User: The target is a stress-response A/B barrel domain-containing protein: MLAHHVLFWLKADTTEEQQSAFRKGLESLQNIETVKHFHVGTPAPIERAVVDTTYTFSLVLFFEGMEGHDVYQVHDLHKAFLDEFRGLFEKVIIYDAN

The starting antibody Fv, numbered sequentially along each chain, is: VH: EVKLEESGGGLVQPGGSMKLSCAASGFKDNIPFMDWVRQSPEKGLEWVAEIQNIGEFDAIHYAESVKGRFTVSRDDSKSSVYLQMNSLRAEDTGIYYCSGRSMDYWGQGTLVTVSA VL: QVVLTQSPGIMSASPGEKVTITCSASSSVRSNYWFQQKPGTSPKLWIYSGSIRTSGVPARFRGSGSGTSYSLTISRMEAEDAATYYCQQWPYDSITFGGGTKLEIK

Advisor: Every structure and binding outcome here is a model's prediction, not a measurement.

User: The first round makes VH E50W and VL P91K. VH E50 forms a salt bridge with target R86, while VL P91 grazes target D83. Estimate whether the pair improves, impairs or maintains binding.

Advisor: It likely impairs binding, by the prediction, so the starting design remains the template. VH W50 only brushes target R86, and VL K91 stays marginal. Losing the charge pair is a plausible cause, though neither mutation is tested alone.

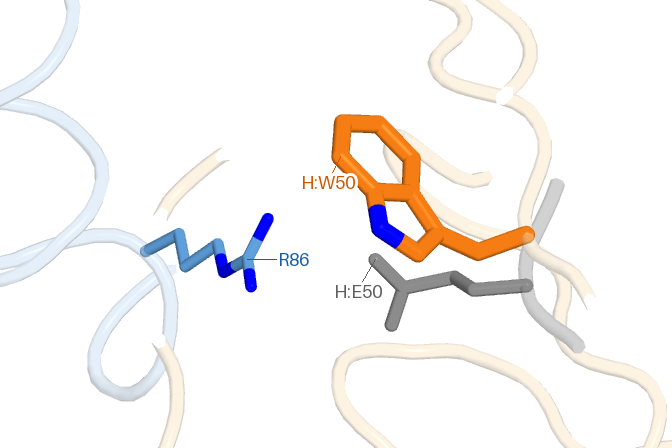
VH E50W beside target R86, with the old side chain gray, the new one orange and target residues blue. Dashes in these pictures mark polar contacts in a single prediction; the discussion ignores those that don't recur across predictions.

User: Next are VL R53Y and VL P91S, whose original residues just reach target D13 and D83, respectively. Might this variant be expected to bind more poorly?

Advisor: Yes, poorer binding is expected, and both are dropped. The replacements remain peripheral, but packing against target E84, G87 and L88 thins elsewhere, suggesting an indirect effect on the VL loops.

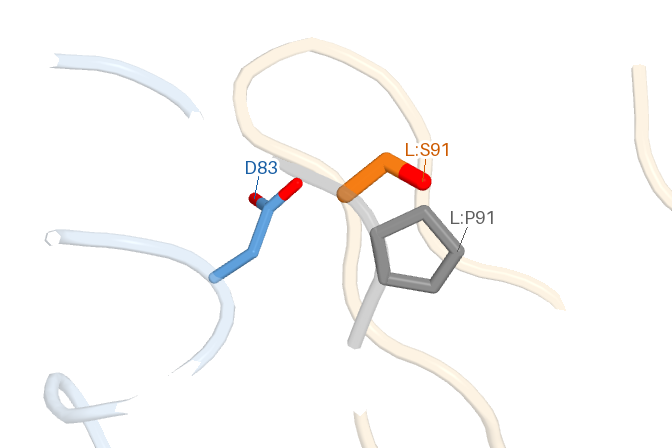
VL P91S beside target D83.

User: Consider VH P32L with VL P91L. The VH proline skims target F89 and E90, and the VL proline skims target D83. Claim: variant and template are predicted to bind about equally. True or false?

Advisor: False; the variant is predicted to bind better and becomes the template. VH L32 rests against target F89 and V92, while VH E56 and VH F57 gain backbone hydrogen bonds to target Q73. VL L91 remains marginal. Leucine covering a hydrophobic patch may explain the gain, but the credit belongs to the pair.

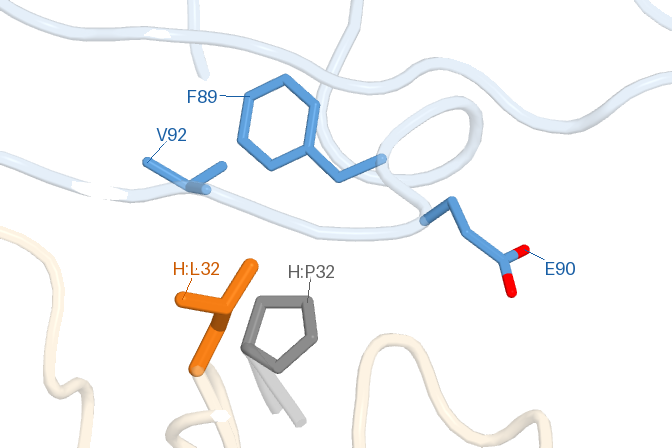
VH P32L with target F89, E90 and V92.

User: VH E50R replaces the acid paired with target R86, and VL L91W replaces a leucine grazing target D83. Does predicted binding improve, weaken or hold?

Advisor: It likely weakens greatly, so the template stays. The model finds no reliable arrangement of the complex, leaving no new contacts to read. Repulsion between VH R50 and target R86 is a reasonable guess, and the tryptophan's bulk could contribute.

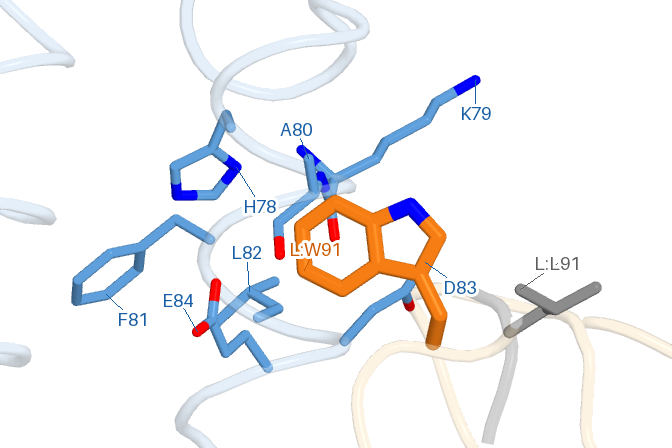
VL L91W, with the variant overlaid on the earlier design's pose, beside target H78 through E84.

User: This round pairs VL S49G with VL L91F. The serine lightly contacts target Q18, G87 and L88, as the leucine does target D83. Should we expect poorer binding?

Advisor: No; predicted binding is similar, and the template is unchanged. VL G49 brushes only target Q18, and VL F91 still hardly reaches target D83. Both positions seem to contribute little directly.

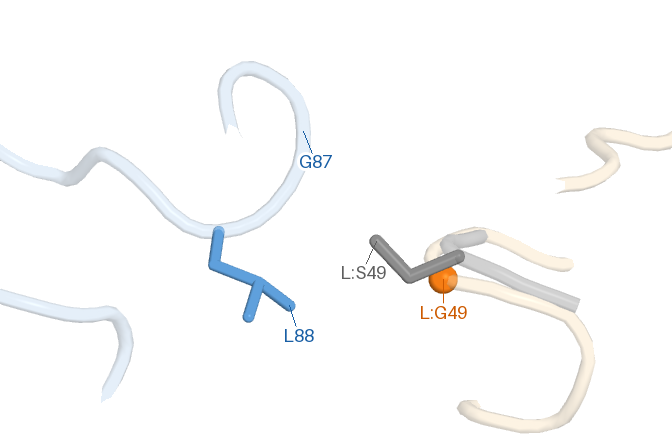
VL S49G with target G87 and L88.

User: Now take VH E50D and VL Y48L. The glutamate pairs with target R86, and the framework tyrosine lies against target K11 and L88. True or false: modelled binding stays about equal?

Advisor: False; it is predicted to be far worse, and neither mutation is kept. VH D50 retains the charge but loses the salt bridge, probably because it is shorter. VL L48 merely skims target K11, G87 and L88. Two contacts erode together, so their costs cannot be separated.

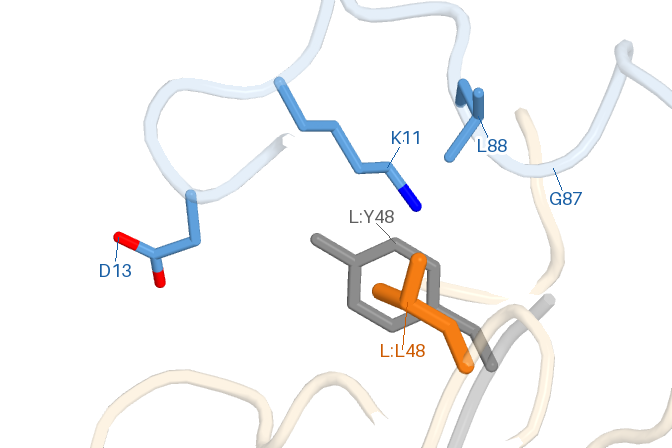
VL Y48L with target K11, D13, G87 and L88.

User: What about VH R101K with VL R30P? VH R101 makes a salt bridge with target E90 and bonds to its backbone, but sits near the positive target K11. VL R30 covers target A80, D83 and E84, pairing with the last. Estimate the effect on binding.

Advisor: Predicted binding is likely maintained, so the template stands. VH K101 preserves the interactions with target E90 and avoids the nearby like charge. VL P30 still meets target D83 and E84, without a salt bridge. That bridge may be dispensable, or a gain and a loss may cancel.

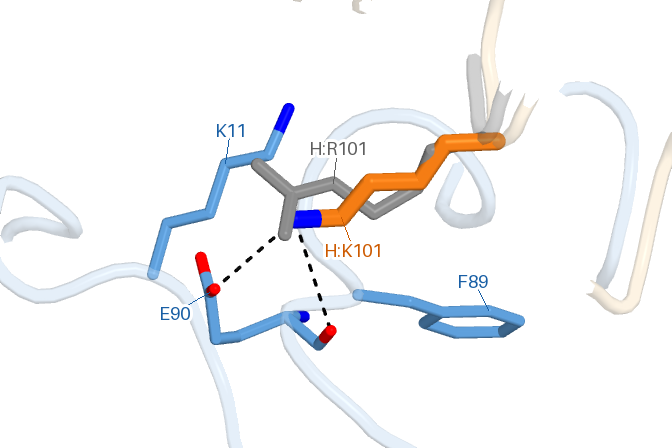
VH R101K with target K11, F89 and E90.

User: Next come VH S102N and VL Y33F. The serine hydrogen-bonds to the backbone of target R86, while the tyrosine touches target G87 and bonds to its backbone. Might the variant be expected to bind less well?

Advisor: Yes, weaker binding is expected, and the pair is set aside. VH N102 keeps the backbone bond, adds another to target R86 and contacts target G87. VL F33 retains its packing but cannot make the hydrogen bond. The missing hydroxyl may be responsible, or the larger asparagine may disturb its neighbours, since contacts with target F89 and L88 also fade.

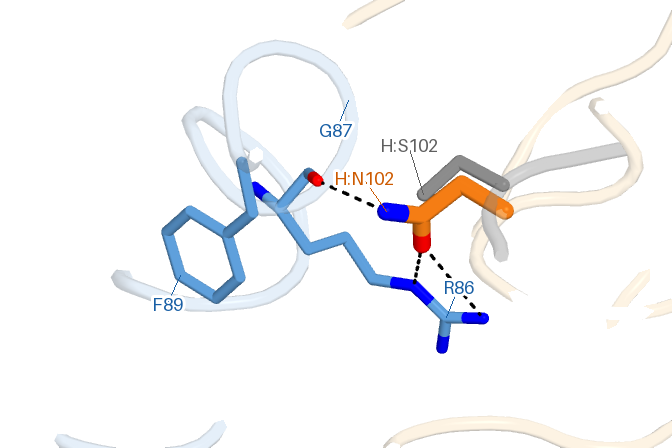
VH S102N with target R86, G87 and F89.

User: Try VH E56Y and VL I52N. The glutamate lies against target M66, H69 and the similarly charged D96, with a backbone bond to target Q73. The isoleucine touches target Q18. Claim: predicted binding matches the template's. True or false?

Advisor: False; the variant is computed to bind better and is the new template. VH Y56 keeps those contacts, reaches target L2 and hydrogen-bonds to target D96. VL N52 hydrogen-bonds to target Q18. Either could help: one replaces charge repulsion with a bond, and the other gives a polar residue a polar partner.

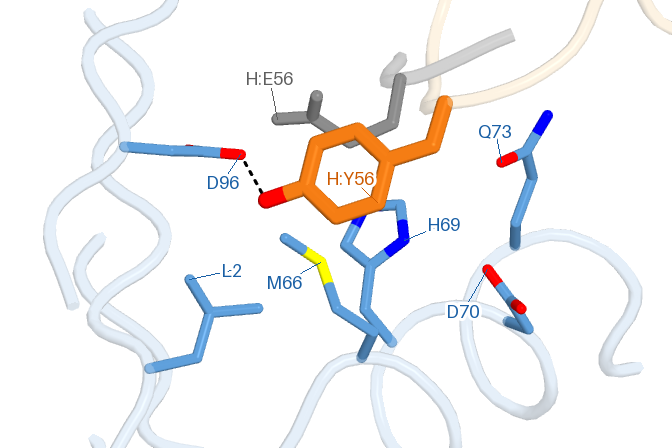
VH E56Y with target L2, M66, H69, D70, Q73 and D96.

User: This round makes VL R30Y and VL W90F. The arginine lies along target A80, D83 and E84, and the tryptophan against target R86. Is binding likely to improve, suffer or hold?

Advisor: It is predicted to improve, and both mutations enter the template. VL Y30 and VL F90 touch the same residues as their predecessors, so the contacts do not explain the gain. A closer fit of either ring is possible.

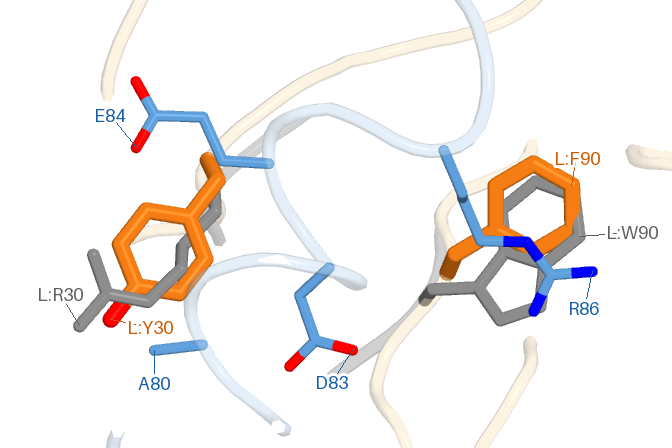
VL R30Y and VL W90F with target A80, D83, E84 and R86.

User: Consider VH F33W and VL Y92N. The phenylalanine sits against target L82, R86 and F89, and the tyrosine's backbone bonds to target D83. Would you expect poorer binding?

Advisor: No; modelled binding should be similar, so neither is adopted. VH W33 covers the same residues, suggesting room for either aromatic. VL N92 keeps the backbone bond, which needs no particular side chain.

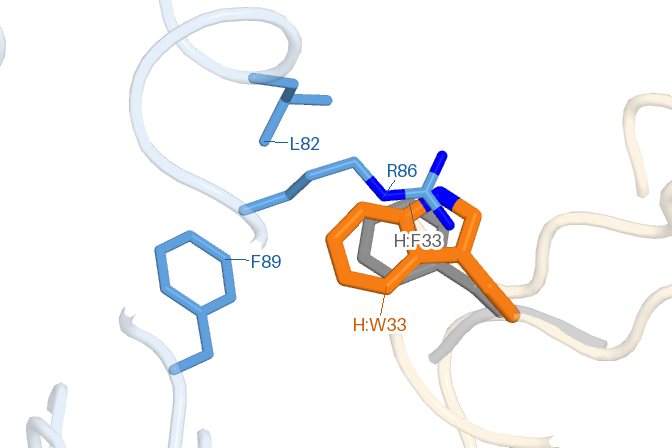
VH F33W with target L82, R86 and F89.

User: Now VH I54K joins VL Y48S. The isoleucine skims target Q73, H78, L82 and I94, while the tyrosine rests on target K11 and L88. True or false: variant and template are expected to bind about equally?

Advisor: False; predicted binding is far worse, and the template stays. The Fv shifts, neither new residue settles against the target, and VH Y56 leaves target L2, M66 and H69. Both variants that shrink VL Y48 fare very badly, suggesting its ring supports the interface, although each carries a second mutation.

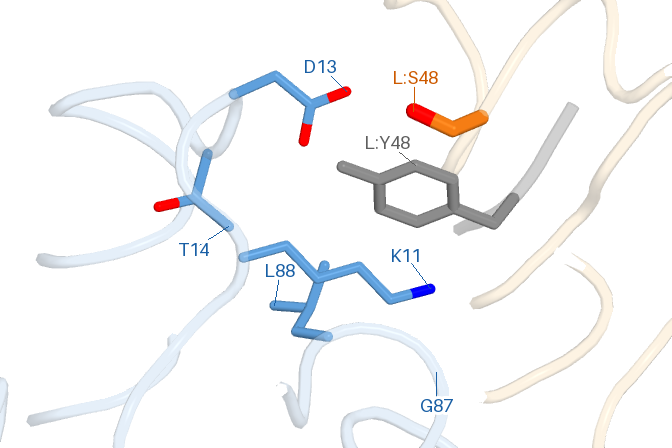
VL Y48S with target K11, D13, T14, G87 and L88.

User: Take VH D35Q and VL Y30F. In this template, the aspartate forms a salt bridge with target R86, and the tyrosine covers target A80, D83 and E84. Estimate whether binding rises, falls or holds.

Advisor: It is predicted to fall sharply, so both are discarded. The binding pose moves, and neither replacement keeps a consistent contact. Since an earlier variant tolerates proline at VL position 30, the lost charge is the likelier cause, though that is an inference.

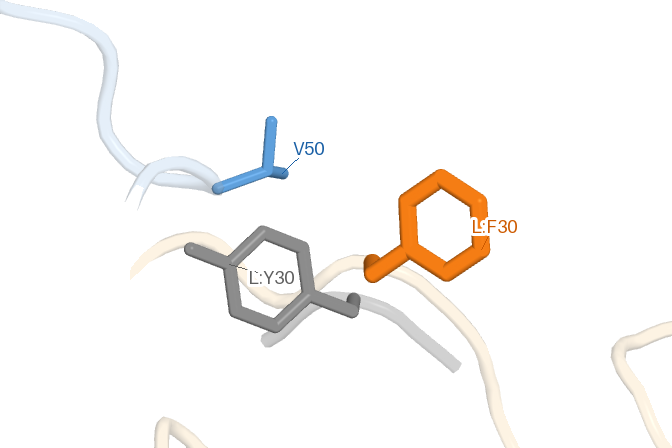
VL Y30F, with the old binder overlaid on the new pose, beside target V50.

User: Next are VH G55V and VL L91F. The glycine just reaches target H69 and Q73, and the leucine target D83. Might predicted binding be poorer?

Advisor: No; it is expected to be similar, and the template is retained. VH V55 gains packing against target Q73, but VH Y56 and VH F57 lose their backbone bonds to it, perhaps an even trade. VL F91 again stays peripheral.

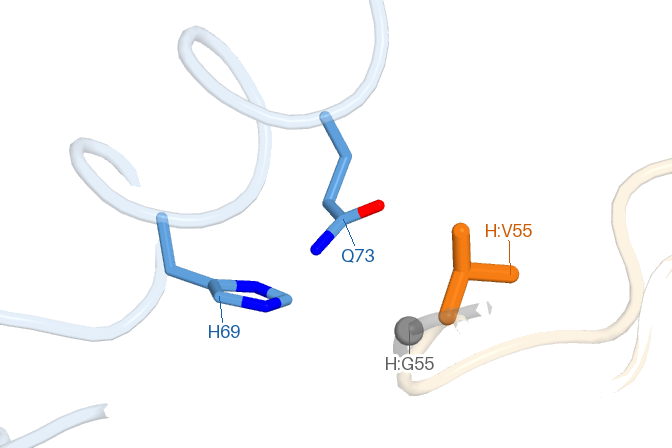
VH G55V with target H69 and Q73.

User: This round combines VH Y56T and VH S102E. The tyrosine contacts target L2, M66, H69, Q73 and D96, and the serine hydrogen-bonds to both backbone and side chain of target R86. Claim: computed binding is about equal to the template's. True or false?

Advisor: False; the variant is predicted to bind worse and is not kept. VH T56 gains a bond to target D70 but loses target L2 and D96. VH E102 touches target R86 with neither hydrogen bonds nor a salt bridge, and VH D104 loses its pairing with target K11. Either mutation could account for the decline.

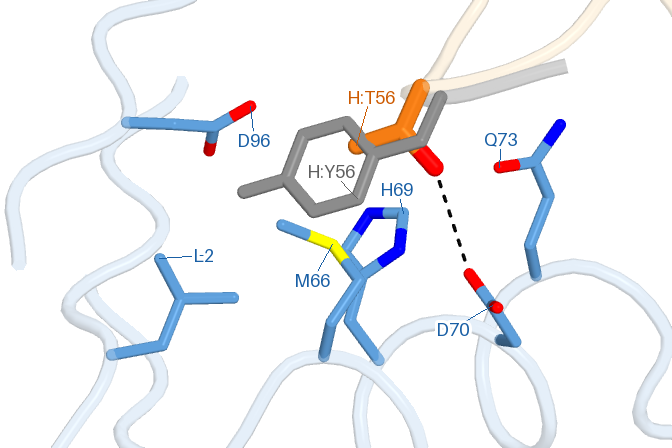
VH Y56T with target L2, M66, H69, D70, Q73 and D96.

User: Which design comes out best overall?

Advisor: The template carrying VH P32L, VH E56Y, VL R30Y, VL I52N, VL W90F and VL P91L. It has a confidently modelled interface and is predicted to bind far better than the start.

Its sequence is: VH: EVKLEESGGGLVQPGGSMKLSCAASGFKDNILFMDWVRQSPEKGLEWVAEIQNIGYFDAIHYAESVKGRFTVSRDDSKSSVYLQMNSLRAEDTGIYYCSGRSMDYWGQGTLVTVSA VL: QVVLTQSPGIMSASPGEKVTITCSASSSVYSNYWFQQKPGTSPKLWIYSGSNRTSGVPARFRGSGSGTSYSLTISRMEAEDAATYYCQQFLYDSITFGGGTKLEIK

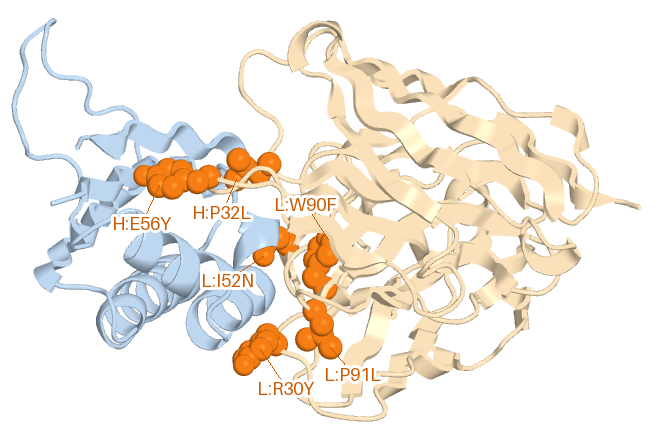
The final complex, with the target pale blue, the binder pale orange and side chains that differ from the start as orange spheres.

User: What does this target want from a binder?

Advisor: The predictions favor surrounding target R86 with the acids VH D35 and VH E50, the small hydrogen-bonding VH S102, and aromatics at VH 33 and VL 90. Nearby, they favor hydrophobic VH L32 against target F89 and V92, the hydroxyl of VL Y33 at target G87, and the ring of VL Y48 over target K11 and L88.

Farther out, the best design places VH Y56 by target D96, VL N52 by target Q18 and VL Y30 along the helix bearing target D83. A positive residue at VH 101 pairs with target E90, and VH D104 with target K11.

Because the mutations come in pairs, these individual preferences are inferred. The predictions argue against shortening, neutralizing or reversing the acids around target R86, shrinking VL Y48 or VH Y56, enlarging VH S102, and removing the hydroxyl of VL Y33.